The target is a protein adenylyltransferase.

Target sequence: MTGKTTSVPTGKQTKDTAYFTKILRQHLPALSKQYGISYLGIFGSYVRGEQKEDSDLDVLVEFSETPALSKTPDLFEFIGLKQDLSDMLGIKVDLVMKNALKPGIGERIREEVVQV

Starting nanobody, numbered sequentially along the chain: EVQLVESGGGLVQPGGSLRLSCAASGFTSNSGIVAWFRQAPGKEREGVSGIDLGDGTLYYADSVKGRFTISSDNAKNTVYLQMNSLRPEDTAVYYCARLESYSEYSEFHSRLDYWGKGTLVTVSS

All structures and effects on binding described here are computational predictions, not measurements.

## Mutant 1

For p.Ile33Thr + p.Tyr105Gln + p.Phe108Tyr, predicted binding moves downward from the starting design, which remains the current lead. In the lead, Ile33 in CDR1 rests on target Leu75. In CDR3, Tyr105 lies against target Phe43, Val96, Ile105 and Ile109 and hydrogen-bonds to Asp58, while Phe108 meets target Phe78. All three swaps add polarity at largely hydrophobic contacts, a plausible cost, though the mutant cannot be placed reliably.

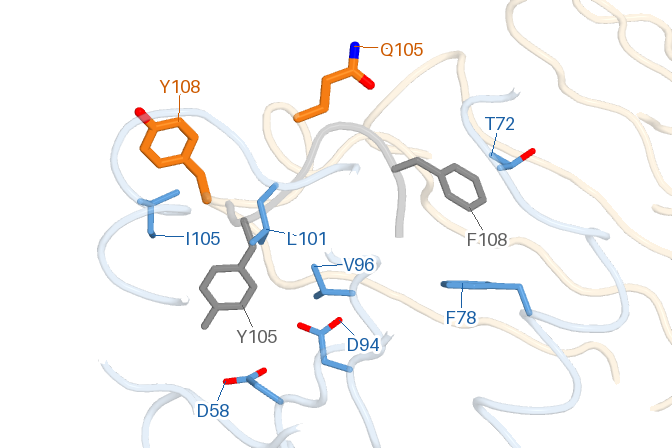
The p.Tyr105Gln and p.Phe108Tyr swaps are overlaid on the lead's pose near target Asp58, Phe78 and Val96, with old side chains gray, new ones orange and target residues blue. Here and below, any dashes link polar atoms that lie close in one sampled model; the text goes by what most predictions agree on, which may be fewer bonds.

## Mutant 2

Predicted engagement of the target wanes with p.Tyr59Leu + p.Leu99Ile + p.Tyr105Glu, and the lead stands. The swaps remove the CDR2 ring covering target Leu75 and Phe76, reshape a CDR3 contact with target Ile79, and introduce a negative charge at 105. Glutamate probably suits neither the hydrophobic patch nor target Asp58, but no dependable pose emerges to test this.

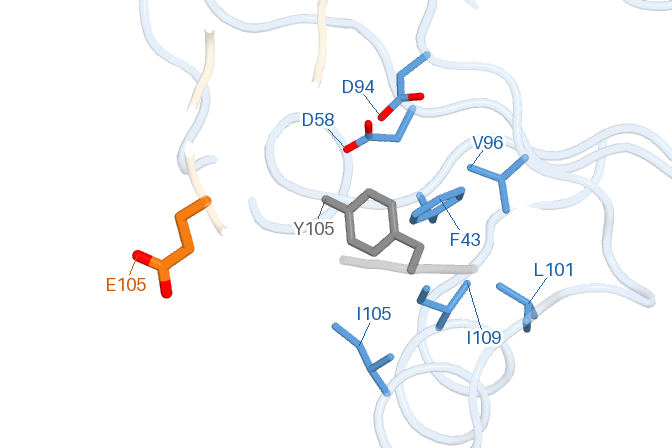
The p.Tyr105Glu swap is overlaid on the lead's pose near target Phe43, Asp58 and Ile105.

## Mutant 3

Our model estimates that p.Leu99Asn + p.Tyr105Phe + p.Leu112Gly diminishes binding, so it is dropped. Asparagine puts a polar group where Leu99 meets target Ile79, phenylalanine lacks the hydroxyl available to target Asp58, and glycine removes a side chain that only grazes target Lys92. With the pose uncertain, no single swap can be blamed.

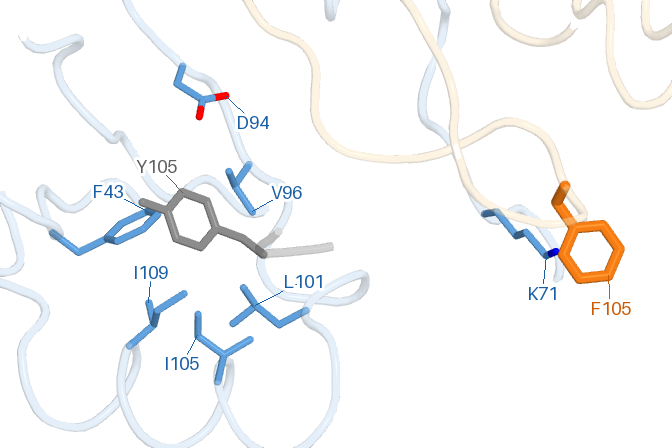
The p.Tyr105Phe swap is overlaid on the lead's pose near target Phe43, Val96 and Ile109.

## Mutant 4

The p.Glu107Leu + p.Phe108Tyr + p.Ser110Asp mutant, modelled with the target, seems a weaker binder and is set aside. Glu107 bonds to target Ala100 through its backbone, which leucine could also do. Aspartate brings charge to a position skirting target Phe78 and Asp94, perhaps unfavorably, although the new contacts are unresolved.

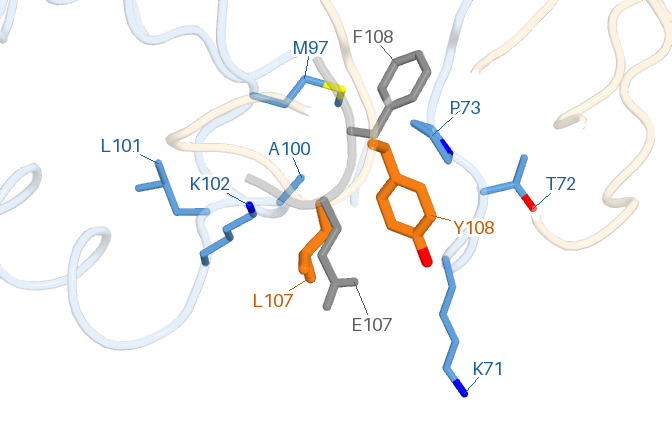
The p.Glu107Leu and p.Phe108Tyr swaps appear near target Pro73, Met97 and Ala100.

## Mutant 5

With p.Gly50Asn + p.Leu99Pro + p.Leu112Asn, the predicted direction is downward, leaving the lead unchanged. Gly50 in CDR2 and Leu112 make only marginal contacts, whereas Leu99 leans on target Ile79. Proline may sacrifice that contact and distort the base of CDR3, but there is no trustworthy pose to inspect.

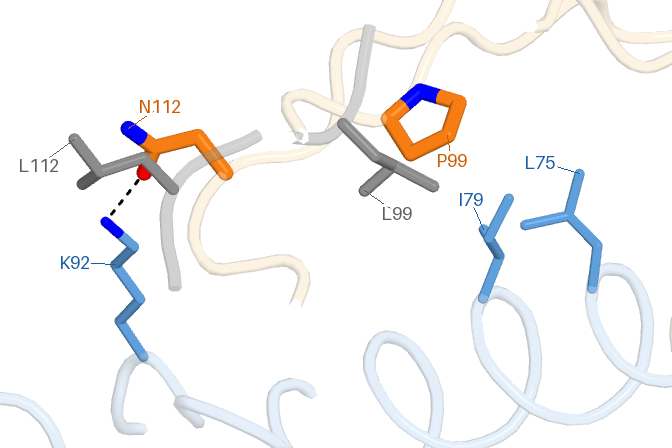
The p.Leu112Asn and p.Leu99Pro swaps appear near target Leu75, Ile79 and Lys92.

## Mutant 6

Computed engagement intensifies with p.Ser101Ile + p.Ser110Leu + p.Leu112Gly, which becomes the current lead. Position 101 has no consistent contact before or after. Leu110 settles against target Phe78, which serine merely brushed, and the Gly112 backbone hydrogen-bonds to target Lys82. Added hydrophobic contact and a more adaptable backbone may both help. Tyr105 loses its contacts with target Asp58, so these appear dispensable.

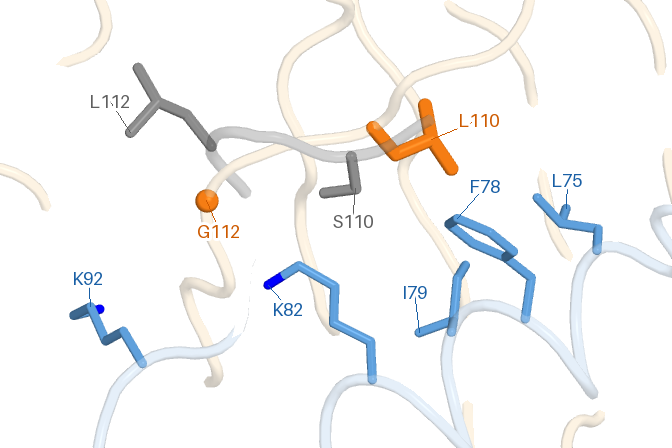
The p.Ser110Leu and p.Leu112Gly swaps appear near target Phe78, Ile79 and Lys82.

## Mutant 7

The model estimates that p.Gly50Ser + p.Leu99Phe + p.Phe108Leu weakens binding, and the lead is kept. The swaps add bulk beside target Phe76, enlarge the residue touching target Ile79 and Lys82, and remove the ring lying on target Pro73 and Phe78. Losing that flat surface could matter, but the mutant's placement is too uncertain to tell.

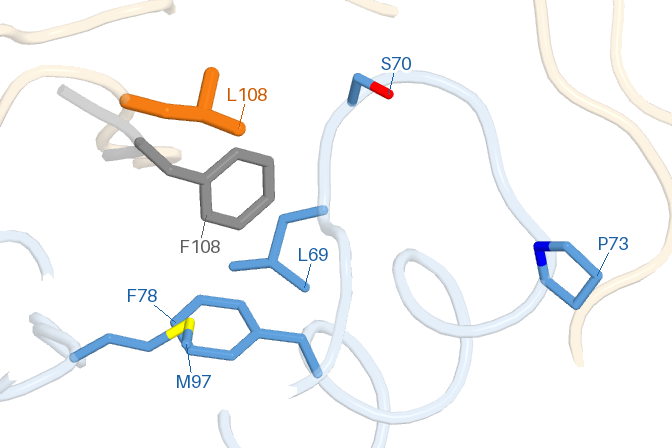
The p.Phe108Leu swap appears near target Pro73, Phe78 and Met97.

## Mutant 8

Modelled in complex, p.Phe108Tyr seems about as strong a binder as the lead and is not adopted. Tyrosine gives up the packing on target Pro73 and Phe78 and just reaches Lys71, while framework Trp115 gains contact with target Ile79, possibly compensating. This swap alone therefore seems unlikely to explain mutants 1 and 4.

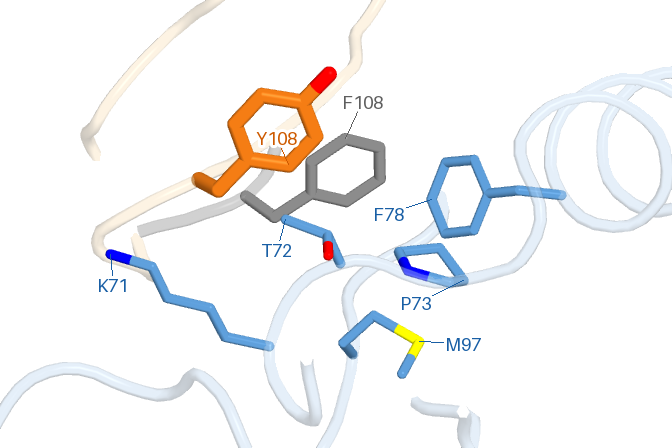
The p.Phe108Tyr swap appears near target Lys71, Pro73 and Phe78.

## Mutant 9

For p.Glu104Tyr + p.Ser106Leu + p.Asp113Ala, predicted binding moves sharply downward, and the lead stays. Among these CDR3 residues, Ser106 sits against target Ala100, while the two acidic ones lightly touch target residues including Lys102 and Lys82. Crowding at 106 or lost charge attraction could be responsible; no convincing pose distinguishes them.

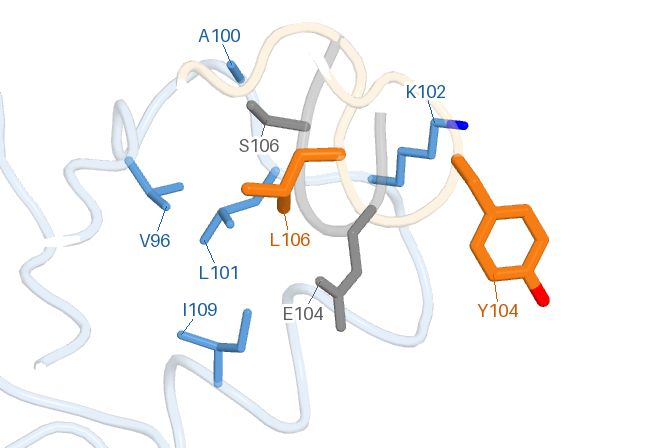
The p.Ser106Leu and p.Glu104Tyr swaps appear near target Ala100, Leu101 and Lys102.

## Mutant 10

Predicted engagement strengthens with p.Ser103Thr, making this the current lead. Both residues hydrogen-bond to target Lys102 through their backbone. Elsewhere, Ser106 trades packing on target Ala100 for a hydrogen bond to its backbone, and Trp115 meets target Ile79. Threonine's branched side chain may steady CDR3, since its own contacts do not explain the gain.

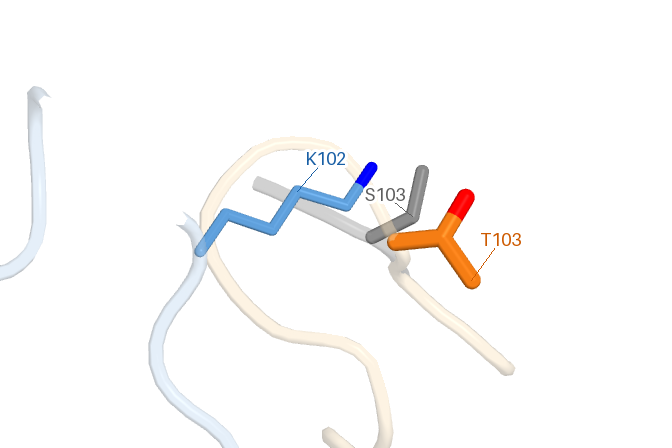
The p.Ser103Thr swap appears beside target Lys102.

## Mutant 11

Our model estimates that p.Leu99Phe + p.Phe108Trp + p.His109Gly greatly boosts binding, and all three swaps enter the lead. Phe99 keeps the contacts with target Ile79 and Lys82. Trp108 retains target Thr72, Pro73 and Phe78, and adds both packing and a backbone-to-backbone hydrogen bond with Met97. Gly109 surrenders histidine's contacts with target Asp94 and Val96, but Tyr102 takes them up and hydrogen-bonds to target Asp58.

A broader ring at 108 and room for Tyr102 plausibly outweigh the losses, which include a salt bridge from Glu107 to target Lys71. Phe99 also occurred in mutant 7, so its accompanying swaps seem to matter.

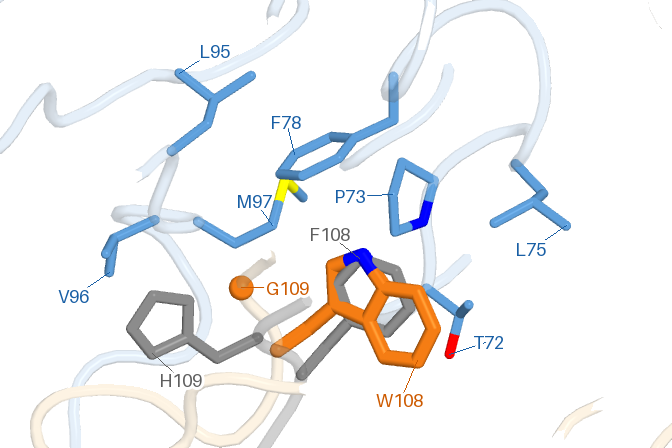
The p.Phe108Trp and p.His109Gly swaps appear near target Phe78, Val96 and Met97.

## Mutant 12

The modelled p.Ile33Val + p.Gly109Ala + p.Asp113Ser mutant seems a far weaker binder and is discarded. Val33 still touches target Leu75, and Ser113 keeps aspartate's hydrogen bond to target Gln83, though not its packing. Ala109 now presses on target Val96, while Tyr102 loses target Asp58, Asp94 and Val96. Even a methyl group at 109 may be enough to displace the tyrosine.

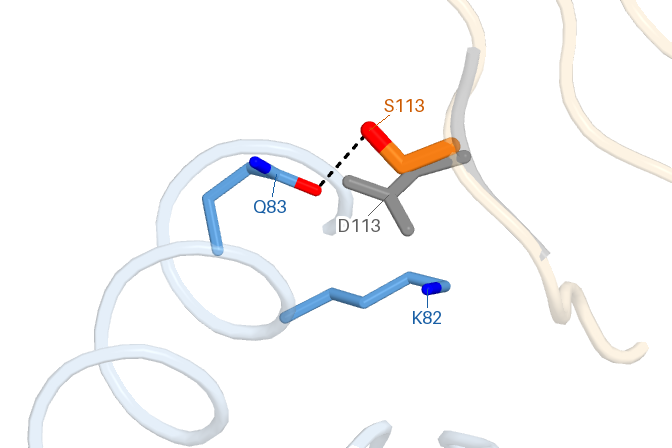
The p.Asp113Ser swap appears near target Lys82 and Gln83.

## Mutant 13

For p.Tyr102Asp, the predicted direction is steeply downward, so the lead keeps tyrosine. Aspartate loses the bond to target Asp58 and the packing on Asp94, and scarcely reaches Val96. Ser106 also loses its bonds to the target backbone. A short, negative side chain probably fits poorly beside two target aspartates, and this single swap supports the importance of Tyr102.

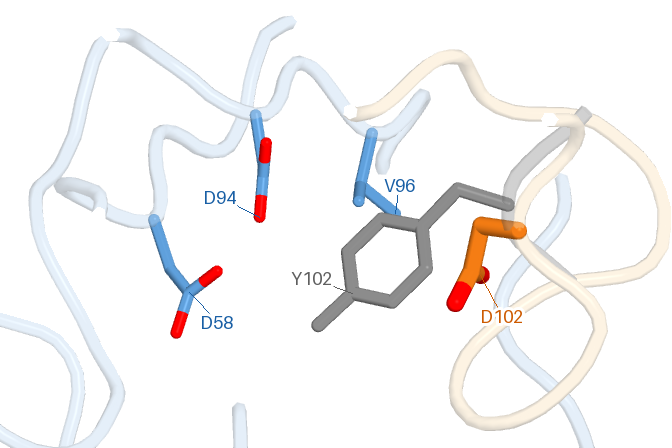
The p.Tyr102Asp swap appears near target Asp58, Asp94 and Val96.

## Mutant 14

Computed engagement persists essentially unchanged with p.Asp113Ser, and the lead retains aspartate. Serine packs less against target Gln83 but preserves the hydrogen bond, suggesting that a small polar residue suffices. The decline in mutant 12 thus more likely stems from position 33 or 109.

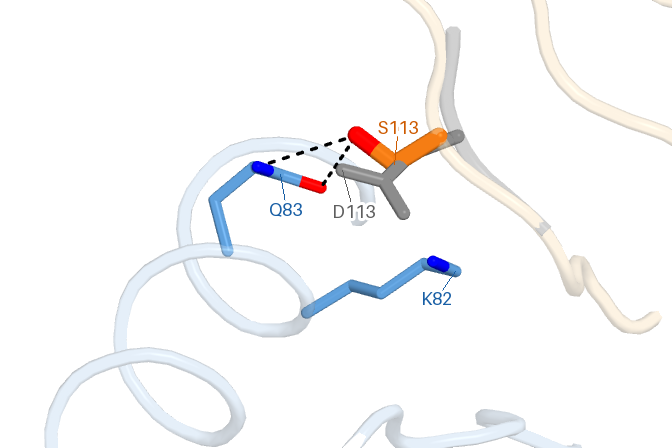
The p.Asp113Ser swap is shown beside target Lys82 and Gln83.

## Mutant 15

The model estimates that p.Glu107Pro greatly diminishes binding, and it is not kept. Glu107 lies against target Ala100 and Lys102 and forms a backbone-to-backbone hydrogen bond with Ala100. Proline hardly touches Ala100, and neighboring Ser106 loses target Leu101. Proline lacks an amide hydrogen and restricts the backbone, either of which could disrupt this pairing.

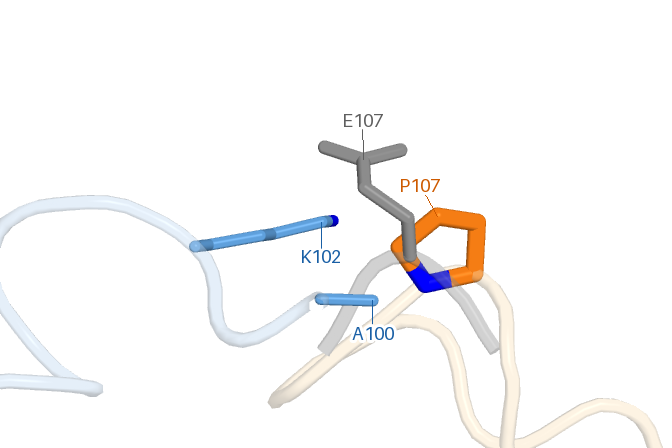
The p.Glu107Pro swap appears near target Ala100 and Lys102.

## Mutant 16

In the modelled complex, p.Asp52Asn + p.Ser106Gly + p.Asp113Ser seems a weaker binder, and the lead holds. Position 52 in CDR2 makes no lasting contact either way, and Ser113 was tolerated alone, so suspicion falls on Gly106. It forfeits serine's hydrogen bonds to the backbone of target Met97 and Ala100 and its packing on Leu101. Tyr102 and Thr103 also lose hydrogen bonds, although Gly112 gains one to target Asp94.

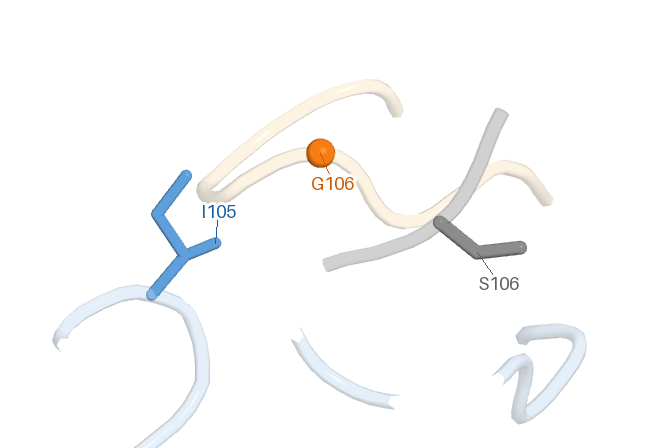
The p.Ser106Gly swap appears near target Ile105, with the old binder overlaid on the new pose.

## What the target wants

The best design is mutant 11, predicted to bind far better than the start through a confidently modelled interface. It carries p.Leu99Phe + p.Ser101Ile + p.Ser103Thr + p.Phe108Trp + p.His109Gly + p.Ser110Leu + p.Leu112Gly, all in CDR3.

Final sequence: EVQLVESGGGLVQPGGSLRLSCAASGFTSNSGIVAWFRQAPGKEREGVSGIDLGDGTLYYADSVKGRFTISSDNAKNTVYLQMNSLRPEDTAVYYCARFEIYTEYSEWGLRGDYWGKGTLVTVSS

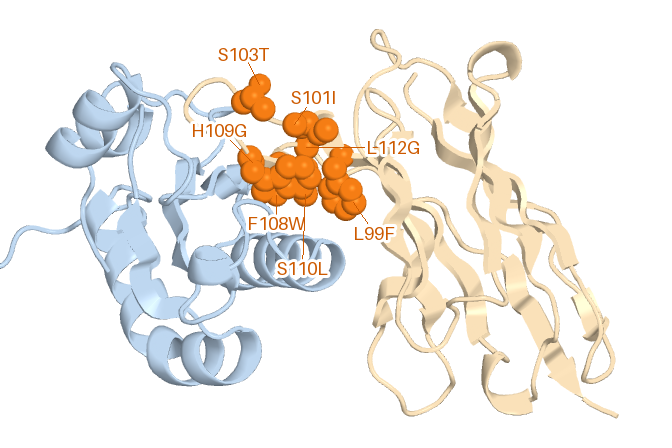
The final complex shows the target in pale blue and the binder in pale orange, with side chains that differ from the start as orange spheres.

The predictions favor hydrophobic cover for target Leu75, Phe76, Phe78 and Ile79, supplied by binder Ile33, Phe37, Tyr59, Phe99, Trp108 and Leu110. They also favor two tyrosines: Tyr102, reaching target Asp58 across Asp94 and Val96, and Tyr105, against target Phe43, Ile105 and Ile109.

The modelled CDR3 backbone pairs with target Leu95, Met97, Ala100 and Lys102. Around it, the favored side chains are threonine at 103, a small hydrogen-bonding serine at 106, and glycine at 109 and 112, while 113 accepts aspartate or serine.

The clearest predicted liabilities are aspartate at 102 and proline at 107. Replacing Tyr105 or Ser106, or enlarging Gly109, also looks unfavorable, though that evidence comes only from combined swaps.